The target is a DUF952 domain-containing protein from Chloroflexota.

Target sequence: MGIILHITSQATWEAARAAGSYQADTLATEGFIHCSTPTQVIGVANGRFRGQTGLTLLCIEETRVRAAVRYEDCDETGQQFPHIYGPLNLDAVTQALPFPPQADGTFALPPLVPSQRGDEAA

Starting nanobody, numbered sequentially along the chain: QVQLVESGGGLVQPGGSLRLSCVASGFTLRRGTMNWFRQAPGKEREFVAGVRLFNGRTYYADSVKGRFTVSRDDAKNTVYLQMNSLKPEDTGVYYCKRSLWLTPDDLWGQGTQVTVSS

Co-folded model of the target and the binder:
């Protein structure tokens, strides 16, 4: 298990920090919060969030998530996406990164801080 | 080309029942999520109930659990909302909505009026 990613608005993230937990709209309407792996997230961003400003990328340590995490392909995309089946506990969120679009409206993955940075062996 | 059309609304007494239909055109009920929302006058649109089309799982707002049931008939390309034990606070315009995860545009119907009044 590793890092999973969630795209949300800055306003929604700030409200969640004040409230002490994060609940995406889809938790009510679909029963889960949509997430992506690092290899999936740019495809989602370009397809669903193209050109949108005011976004934040949440980096989530999957092993710290209290709700169940299931990998599913709801839209027959050919990919299994991680879904959080409950409110997201904030202590599972290791980073909240600004996630602006590039000039052409597409997104680039910002540098992530993995839990196992490789320089420790040196 | 693609559209959703709601029907089945009307006037009903408290404690009564009503079944709403949402007929889909231009796509099949296979991908994404179909939800019911409602909007009372002067209020924001609120989630009522829904179904994930790929596996048939249903979800309900707390205010309607045990009273409302979502179902579907794939041969008729239709999602239903069975509303039982209706209350005045269930009054509003009911909309169906289809959402896909990788597509930016949600698809909404035009709505059907439900009025619960003695």
């Amino acid at each position: 298990m590793g890092i999973i990613l969630h795209i949300t608005s800055q306003a929604t993230w700030e409200a969640a920090r004040a409230a002490g937990s994060y609940q995406a709209d889809t938790l009510a309407t679909e029963g889960f919060i949509h997430c992506s792996t690092p290899t999936q997230v740019i495809g989602v961003a370009n397809g669903r969030f193209r050109g949108q400003t005011g976004l934040t990328l949440l980096c989530i340590e999957e092993t710290r998530v209290r709700a169940a995490v299931r990998y599913e392909d709801c839209d027959e995309t050919g990919q299994q996406f991680p879904h959080i089946y409950g409110p997201l506990n904030l202590d599972a969120v290791t980073q909240a990164l600004p996630f602006p679009p590039q000039a052409d409206g597409t997104f680039a993955l910002p540098p992530l801080v993995p839990s196992q940075r490789g320089d420790e062996a040196a | 080309q693609v559209q959703l059309v709601e029907s089945g609304g009307g006037l009903v007494q408290p404690g009564g029942s009503l079944r709403l239909s949402c007929v889909a055109s231009g796509f099949t009920l296979r991908r994404g999520t179909m939800n019911w929302f409602r909007q009372a006058p002067g209020k924001e649109r609120e989630f009522v109930a829904g179904v994930r089309l790929f596996n048939g799982r249903t979800y309900y707002a707390d205010s309607v659990k045990g009273r409302f049931t979502v179902s579907r008939d794939d041969a008729k390309n239709t999602v239903y909302l069975q509303m039982n034990s209706l209350k005045p606070e269930d009054t509003g315009v009911y909309y169906c909505k289809r959402s896909l995860w990788l597509t930016p545009d949600d698809l909404w119907g035009q709505g059907t009026q439900v009025t619960v009044s003695s």

All structures and outcomes here are model predictions, with no experimental test behind them.

## Mutant 1: Thr33

With valine in place of Thr33, predicted affinity is much higher. Both side chains rest against target Glu30 from CDR1, so the contacts don't explain the gain, though a methyl may tolerate burial better than a hydroxyl. This becomes the parent sequence.

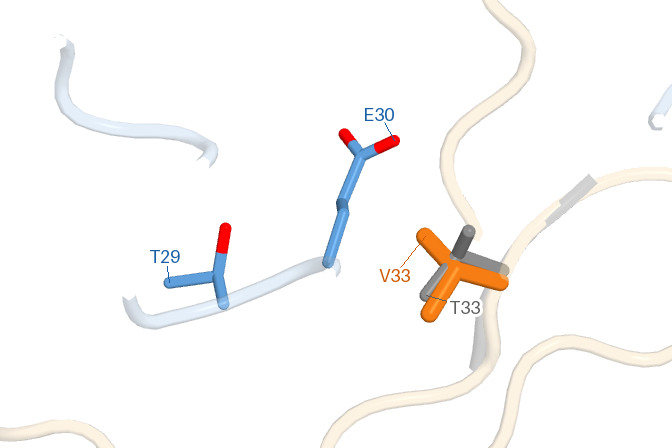
Valine in place of Thr33 near target Thr29 and Glu30, with the old side chain gray, the new one orange and target residues blue. Dashes in these pictures mark polar contacts in a single prediction; the text goes by what most predictions agree on, which may be fewer bonds.

## Mutant 2: Arg52

Glutamate in place of Arg52 sharply lowers predicted affinity. This CDR2 arginine forms salt bridges with target Glu30 and Asp75. The mutant has no reliable modelled position, plausibly because those acids repel the glutamate.

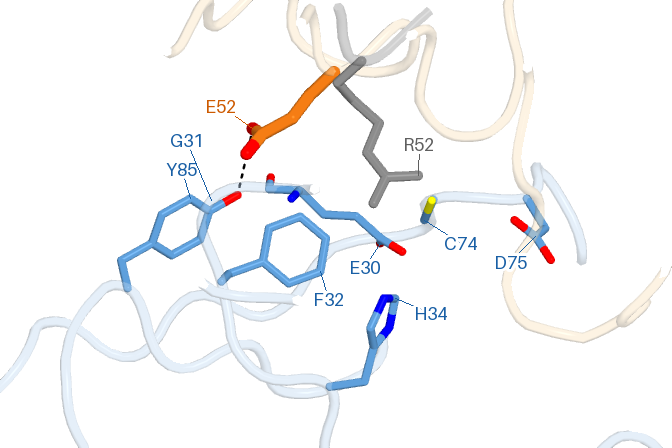
Glutamate in place of Arg52, with target Glu30, Phe32, Cys74 and Asp75.

## Mutant 3: Gly32

Threonine in place of Gly32 gives much lower predicted affinity. The glycine backbone hydrogen-bonds to target Asp75, an approach that may leave no room for a side chain. The mutant's own contacts are uncertain.

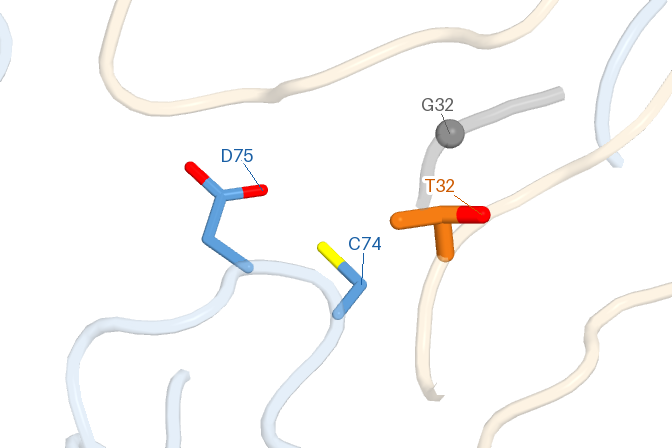
Threonine in place of Gly32, beside target Cys74 and Asp75.

## Mutant 4: Asn35

With arginine in place of Asn35, predicted affinity is lower. Asparagine hydrogen-bonds to the backbone of target Thr29. Arginine also bonds to that residue and adds a salt bridge to target Glu30, but accommodating its long, charged side chain may cost more than the bridge returns.

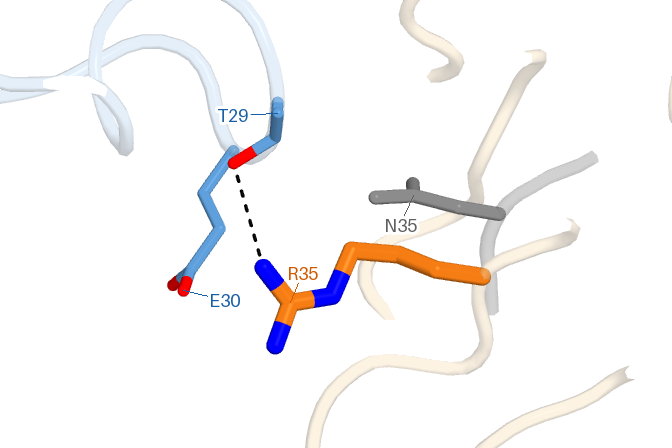
Arginine in place of Asn35, near target Thr29 and Glu30.

## Mutant 5: Gly32 and Thr103

Leucine in place of Gly32 and isoleucine in place of Thr103 leave predicted affinity far lower. No dependable complex emerges. Thr103 only grazes target Arg48, so losing the glycine is the likelier cause, consistent with mutant 3.

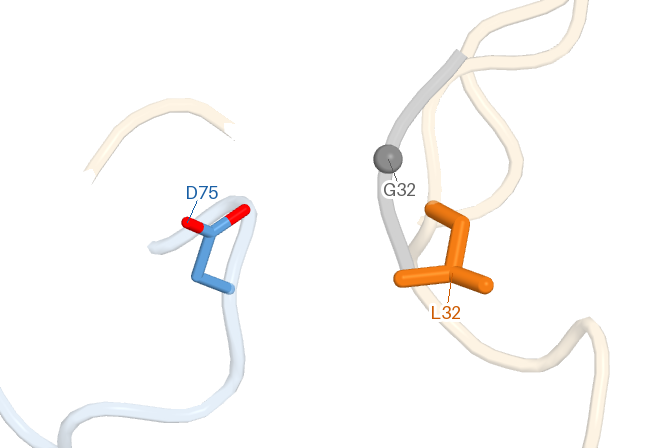
Leucine in place of Gly32, beside target Asp75.

## Mutant 6: Arg31, Tyr59 and Leu102

This mutant has glycine in place of Arg31, phenylalanine in place of Tyr59 and isoleucine in place of Leu102. Predicted affinity is lower. Glycine gives up most of the packing against target Asp75 and Glu76, and phenylalanine, lacking a hydroxyl, loses the hydrogen bond to the target's Glu30 backbone. Ile102 gains a backbone bond to target Asp75, but the losses apparently outweigh it.

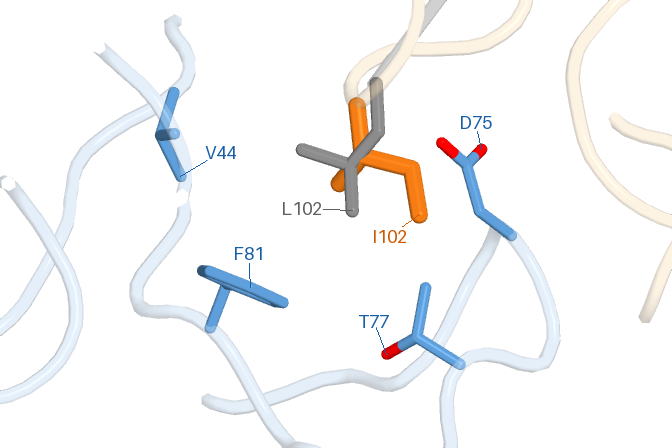
Isoleucine in place of Leu102, with target Val44, Asp75, Thr77 and Phe81.

## Mutant 7: Phe54, Arg57 and Trp101

Combining tyrosine in place of Phe54, histidine in place of Arg57 and threonine in place of Trp101 makes predicted affinity much lower. The mutant cannot be placed with confidence. Removing the large CDR3 ring from target His34, Val44 and Arg48 is a reasonable suspect, although the CDR2 edits could contribute.

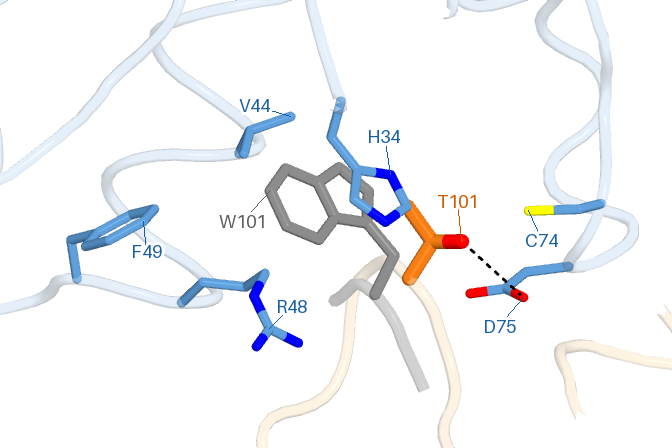
Threonine in place of Trp101, with target His34, Val44, Arg48 and Phe49.

## Mutant 8: Tyr59 and Leu102

With histidine in place of Tyr59 and isoleucine in place of Leu102, predicted affinity is much higher. The hydrogen bond from position 59 moves along the target backbone from Glu30 to Thr29. Ile102 trades target Val44 and Thr77 for Phe81 and adds a backbone bond to target Asp75.

CDR2 also gains contacts: binder Arg52 with target Tyr85, binder Phe54 with target His83, and binder Asn55 with target Glu72. This suggests a better overall fit, which neither edit can claim alone. Both enter the parent sequence.

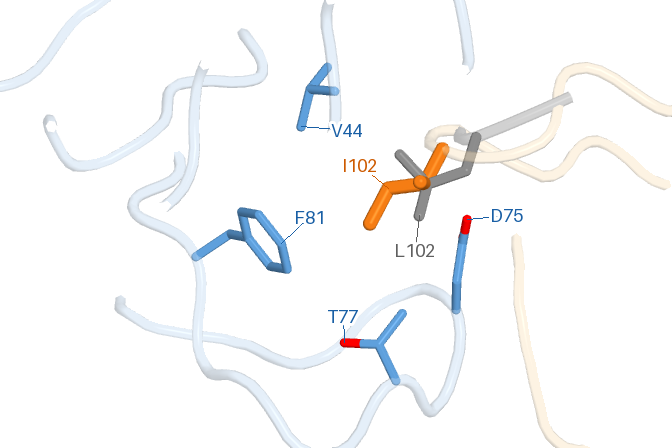
Isoleucine in place of Leu102, among target Val44, Asp75, Thr77 and Phe81.

## Mutant 9: Val33, Asn55 and Arg57

Serine in place of Val33, isoleucine in place of Asn55 and leucine in place of Arg57 lower predicted affinity greatly. The smaller serine hardly reaches target Glu30, and isoleucine cannot reproduce the asparagine's hydrogen bonds to target Glu72 and Tyr85. Leucine removes a positive charge near target Arg70, but any relief seems insufficient.

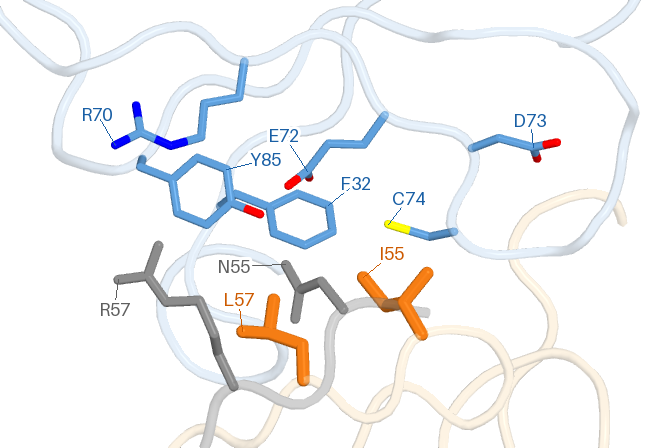
Isoleucine in place of Asn55 and leucine in place of Arg57, with target Phe32, Arg70, Glu72 and Tyr85.

## Mutant 10: His59

Tyrosine in place of His59 yields far lower predicted affinity. Histidine bonds to the target's Thr29 backbone, whereas the mutant has no trustworthy pose to compare. Earlier parent sequences accommodate tyrosine, so its effect seems to depend on other residues.

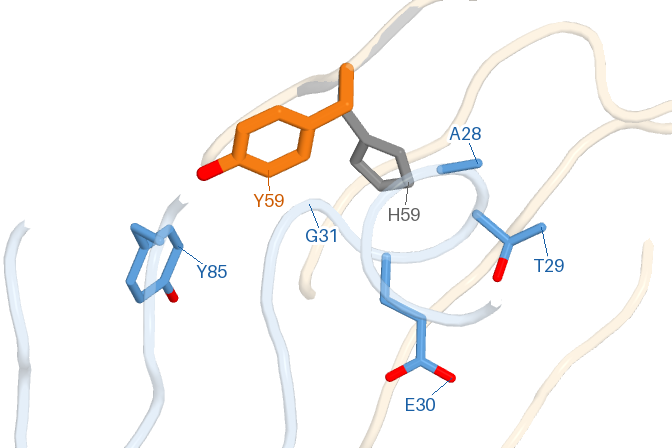
Tyrosine in place of His59, overlaid on the parent sequence's pose near target Thr29, Glu30 and Gly31.

## Mutant 11: Asn55, His59 and Trp101

With leucine in place of Asn55, arginine in place of His59 and glutamate in place of Trp101, predicted affinity is much lower. Leu55 loses the bonds to target Glu72 and Tyr85, and Arg59 shifts its bonding to the target backbone at Leu27 and Ala28. Glu101 hydrogen-bonds to target His34 and His83, but abandons target Val44, Arg48 and Phe49 and brings negative charge near target Asp75, probably a poor exchange.

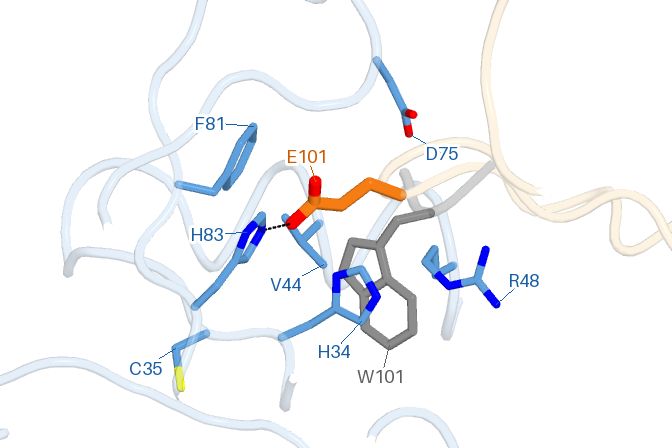
Glutamate in place of Trp101, with target His34, Asp75, Phe81 and His83.

## Mutant 12: Arg52 and His59

Lysine in place of Arg52, paired with tyrosine in place of His59, gives much lower predicted affinity. Both keep their hydrogen bonds to the target backbone, but lysine lacks arginine's flat guanidinium and loses contact with target Tyr85. Since the tyrosine edit is damaging alone, lysine's share is unclear.

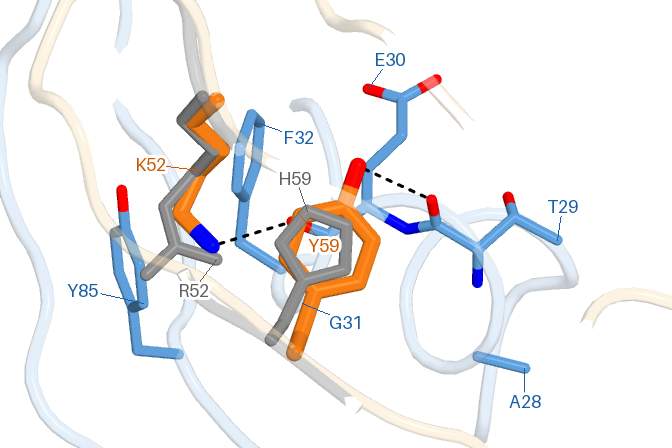
Lysine in place of Arg52 and tyrosine in place of His59, with target Thr29, Glu30, Phe32 and Tyr85.

## Mutant 13: Asn35, His59 and Ser99

The edits are proline in place of Asn35, tyrosine in place of His59 and alanine in place of Ser99. Predicted affinity is higher. Tyr59 keeps the bond to the target's Thr29 backbone and lies along target Thr29, Glu30 and Gly31. Pro35 gives up a hydrogen bond and only brushes target Thr29, while Ala99, like the serine, scarcely meets target Glu30.

Less polar residues at 35 and 99 may help the tyrosine settle, but the contacts don't establish why this differs from mutant 10. All three edits join the parent sequence.

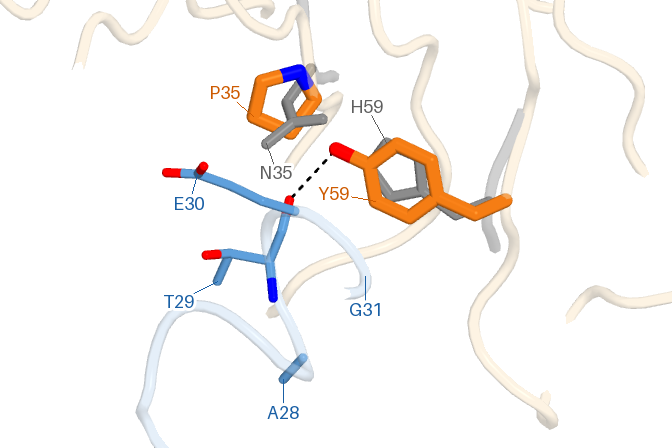
Tyrosine in place of His59 and proline in place of Asn35, along target Ala28 to Gly31.

## Mutant 14: Trp101 and Thr103

Threonine in place of Trp101 and glycine in place of Thr103 send predicted affinity far lower. Threonine bonds to target Asp75 and touches target Phe81, but leaves the tryptophan's site on target His34, Val44, Arg48 and Phe49. Binder Ile102 and Pro104 also lose contacts with target Arg48, and a new salt bridge to it from binder Asp106 apparently cannot compensate.

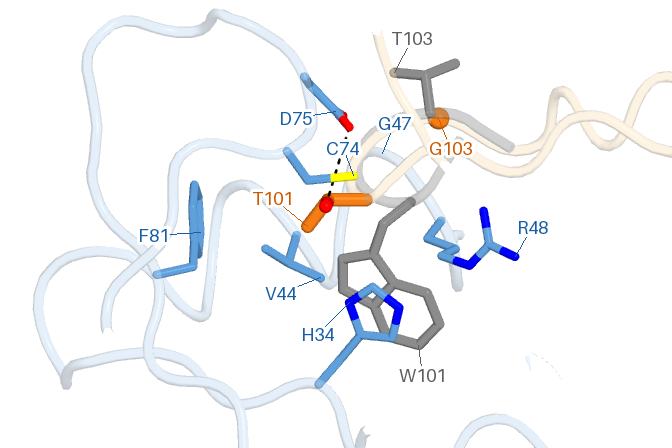
Threonine in place of Trp101 and glycine in place of Thr103, with target His34, Val44, Arg48 and Asp75.

## Mutant 15: Phe54 and Tyr59

With isoleucine in place of Phe54 and leucine in place of Tyr59, predicted affinity is much lower. Phe54 lies against target Phe32, Glu72, Cys74 and His83, whereas isoleucine merely skims the surface. Leu59 cannot make the tyrosine's hydrogen bond. Hydrophobicity alone seems a poor substitute for this pair of rings.

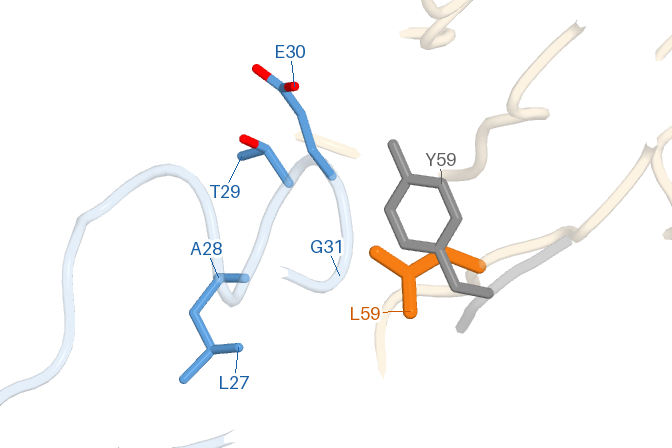
Leucine in place of Tyr59, along target Leu27 to Gly31.

## Mutant 16: Arg52 and Ile102

Tryptophan in place of Arg52 and arginine in place of Ile102 lower predicted affinity steeply. Tryptophan retains the old contacts but removes a positive charge from an acidic neighborhood. Arg102 loses the backbone bond to target Arg48 and puts a charged side chain against the target's hydrophobic Val44 and Phe81. Either edit could be responsible.

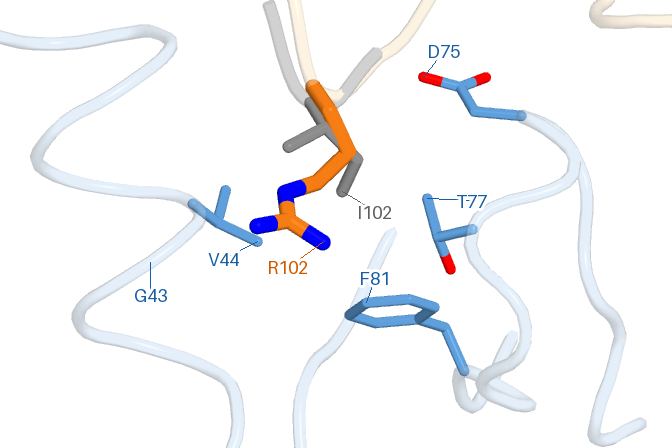
Arginine in place of Ile102, with target Val44, Asp75 and Phe81.

## Mutant 17: Arg30 and Val33

Aspartate in place of Arg30 and isoleucine in place of Val33 result in lower predicted affinity. The charge reversal removes a salt bridge to target Glu76. Ile33 newly reaches target Phe32 and Cys74, but binder Phe54 and Tyr59 lose some packing, perhaps through crowding.

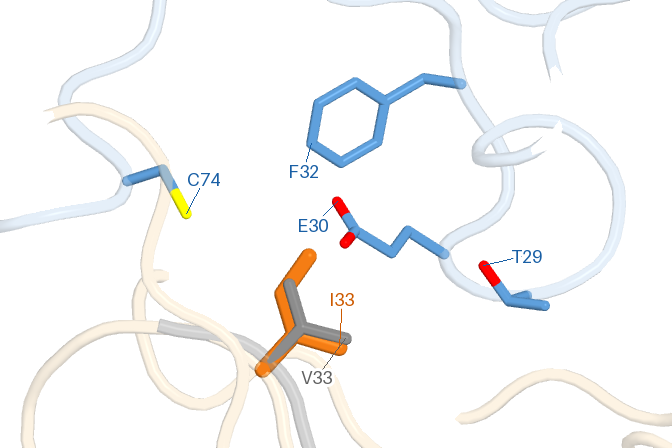
Isoleucine in place of Val33, with target Glu30, Phe32 and Cys74.

## What this target wants

Mutant 13 is the best design, with a confidently modelled interface and much higher predicted affinity than the start. It carries Val33, Pro35, Ala99 and Ile102, with position 59 back to tyrosine.

Final sequence: QVQLVESGGGLVQPGGSLRLSCVASGFTLRRGVMPWFRQAPGKEREFVAGVRLFNGRTYYADSVKGRFTVSRDDAKNTVYLQMNSLKPEDTGVYYCKRALWITPDDLWGQGTQVTVSS

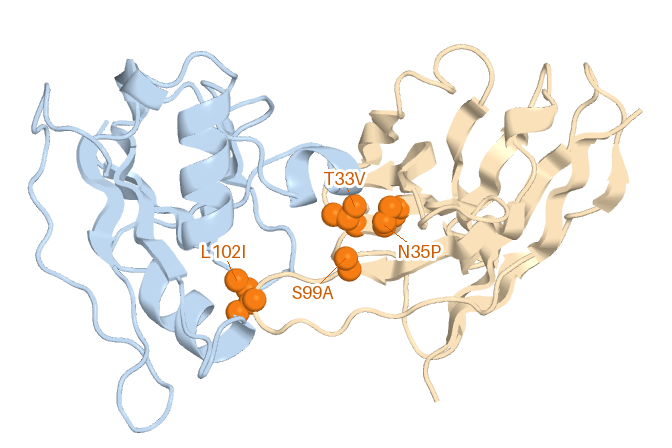
The final complex, with the target pale blue, the binder pale orange and side chains that differ from the start as orange spheres.

In CDR3, the predictions favor a large aromatic, Trp101, against target His34, Val44, Arg48 and Phe49. Aliphatic Leu100 and Ile102 flank it, and this stretch of backbone hydrogen-bonds to target Arg48 and Asp75.

In CDR2, they favor positive Arg52 near target Glu30, aromatic Phe54, and polar Asn55 bonding to target Glu72 and Tyr85. Position 59 suits a ring that can hydrogen-bond to the target backbone, histidine or tyrosine depending on the surrounding sequence. In CDR1, they favor Gly32, a compact nonpolar Val33 and, less certainly, arginines at 30 and 31 facing target Glu76.

The predictions argue against a side chain at binder position 32, an acid at 52 and arginine at 35. From combined edits, they also disfavor removing the rings at 54, 59 and 101 or making position 55 hydrophobic, even when new contacts appear elsewhere.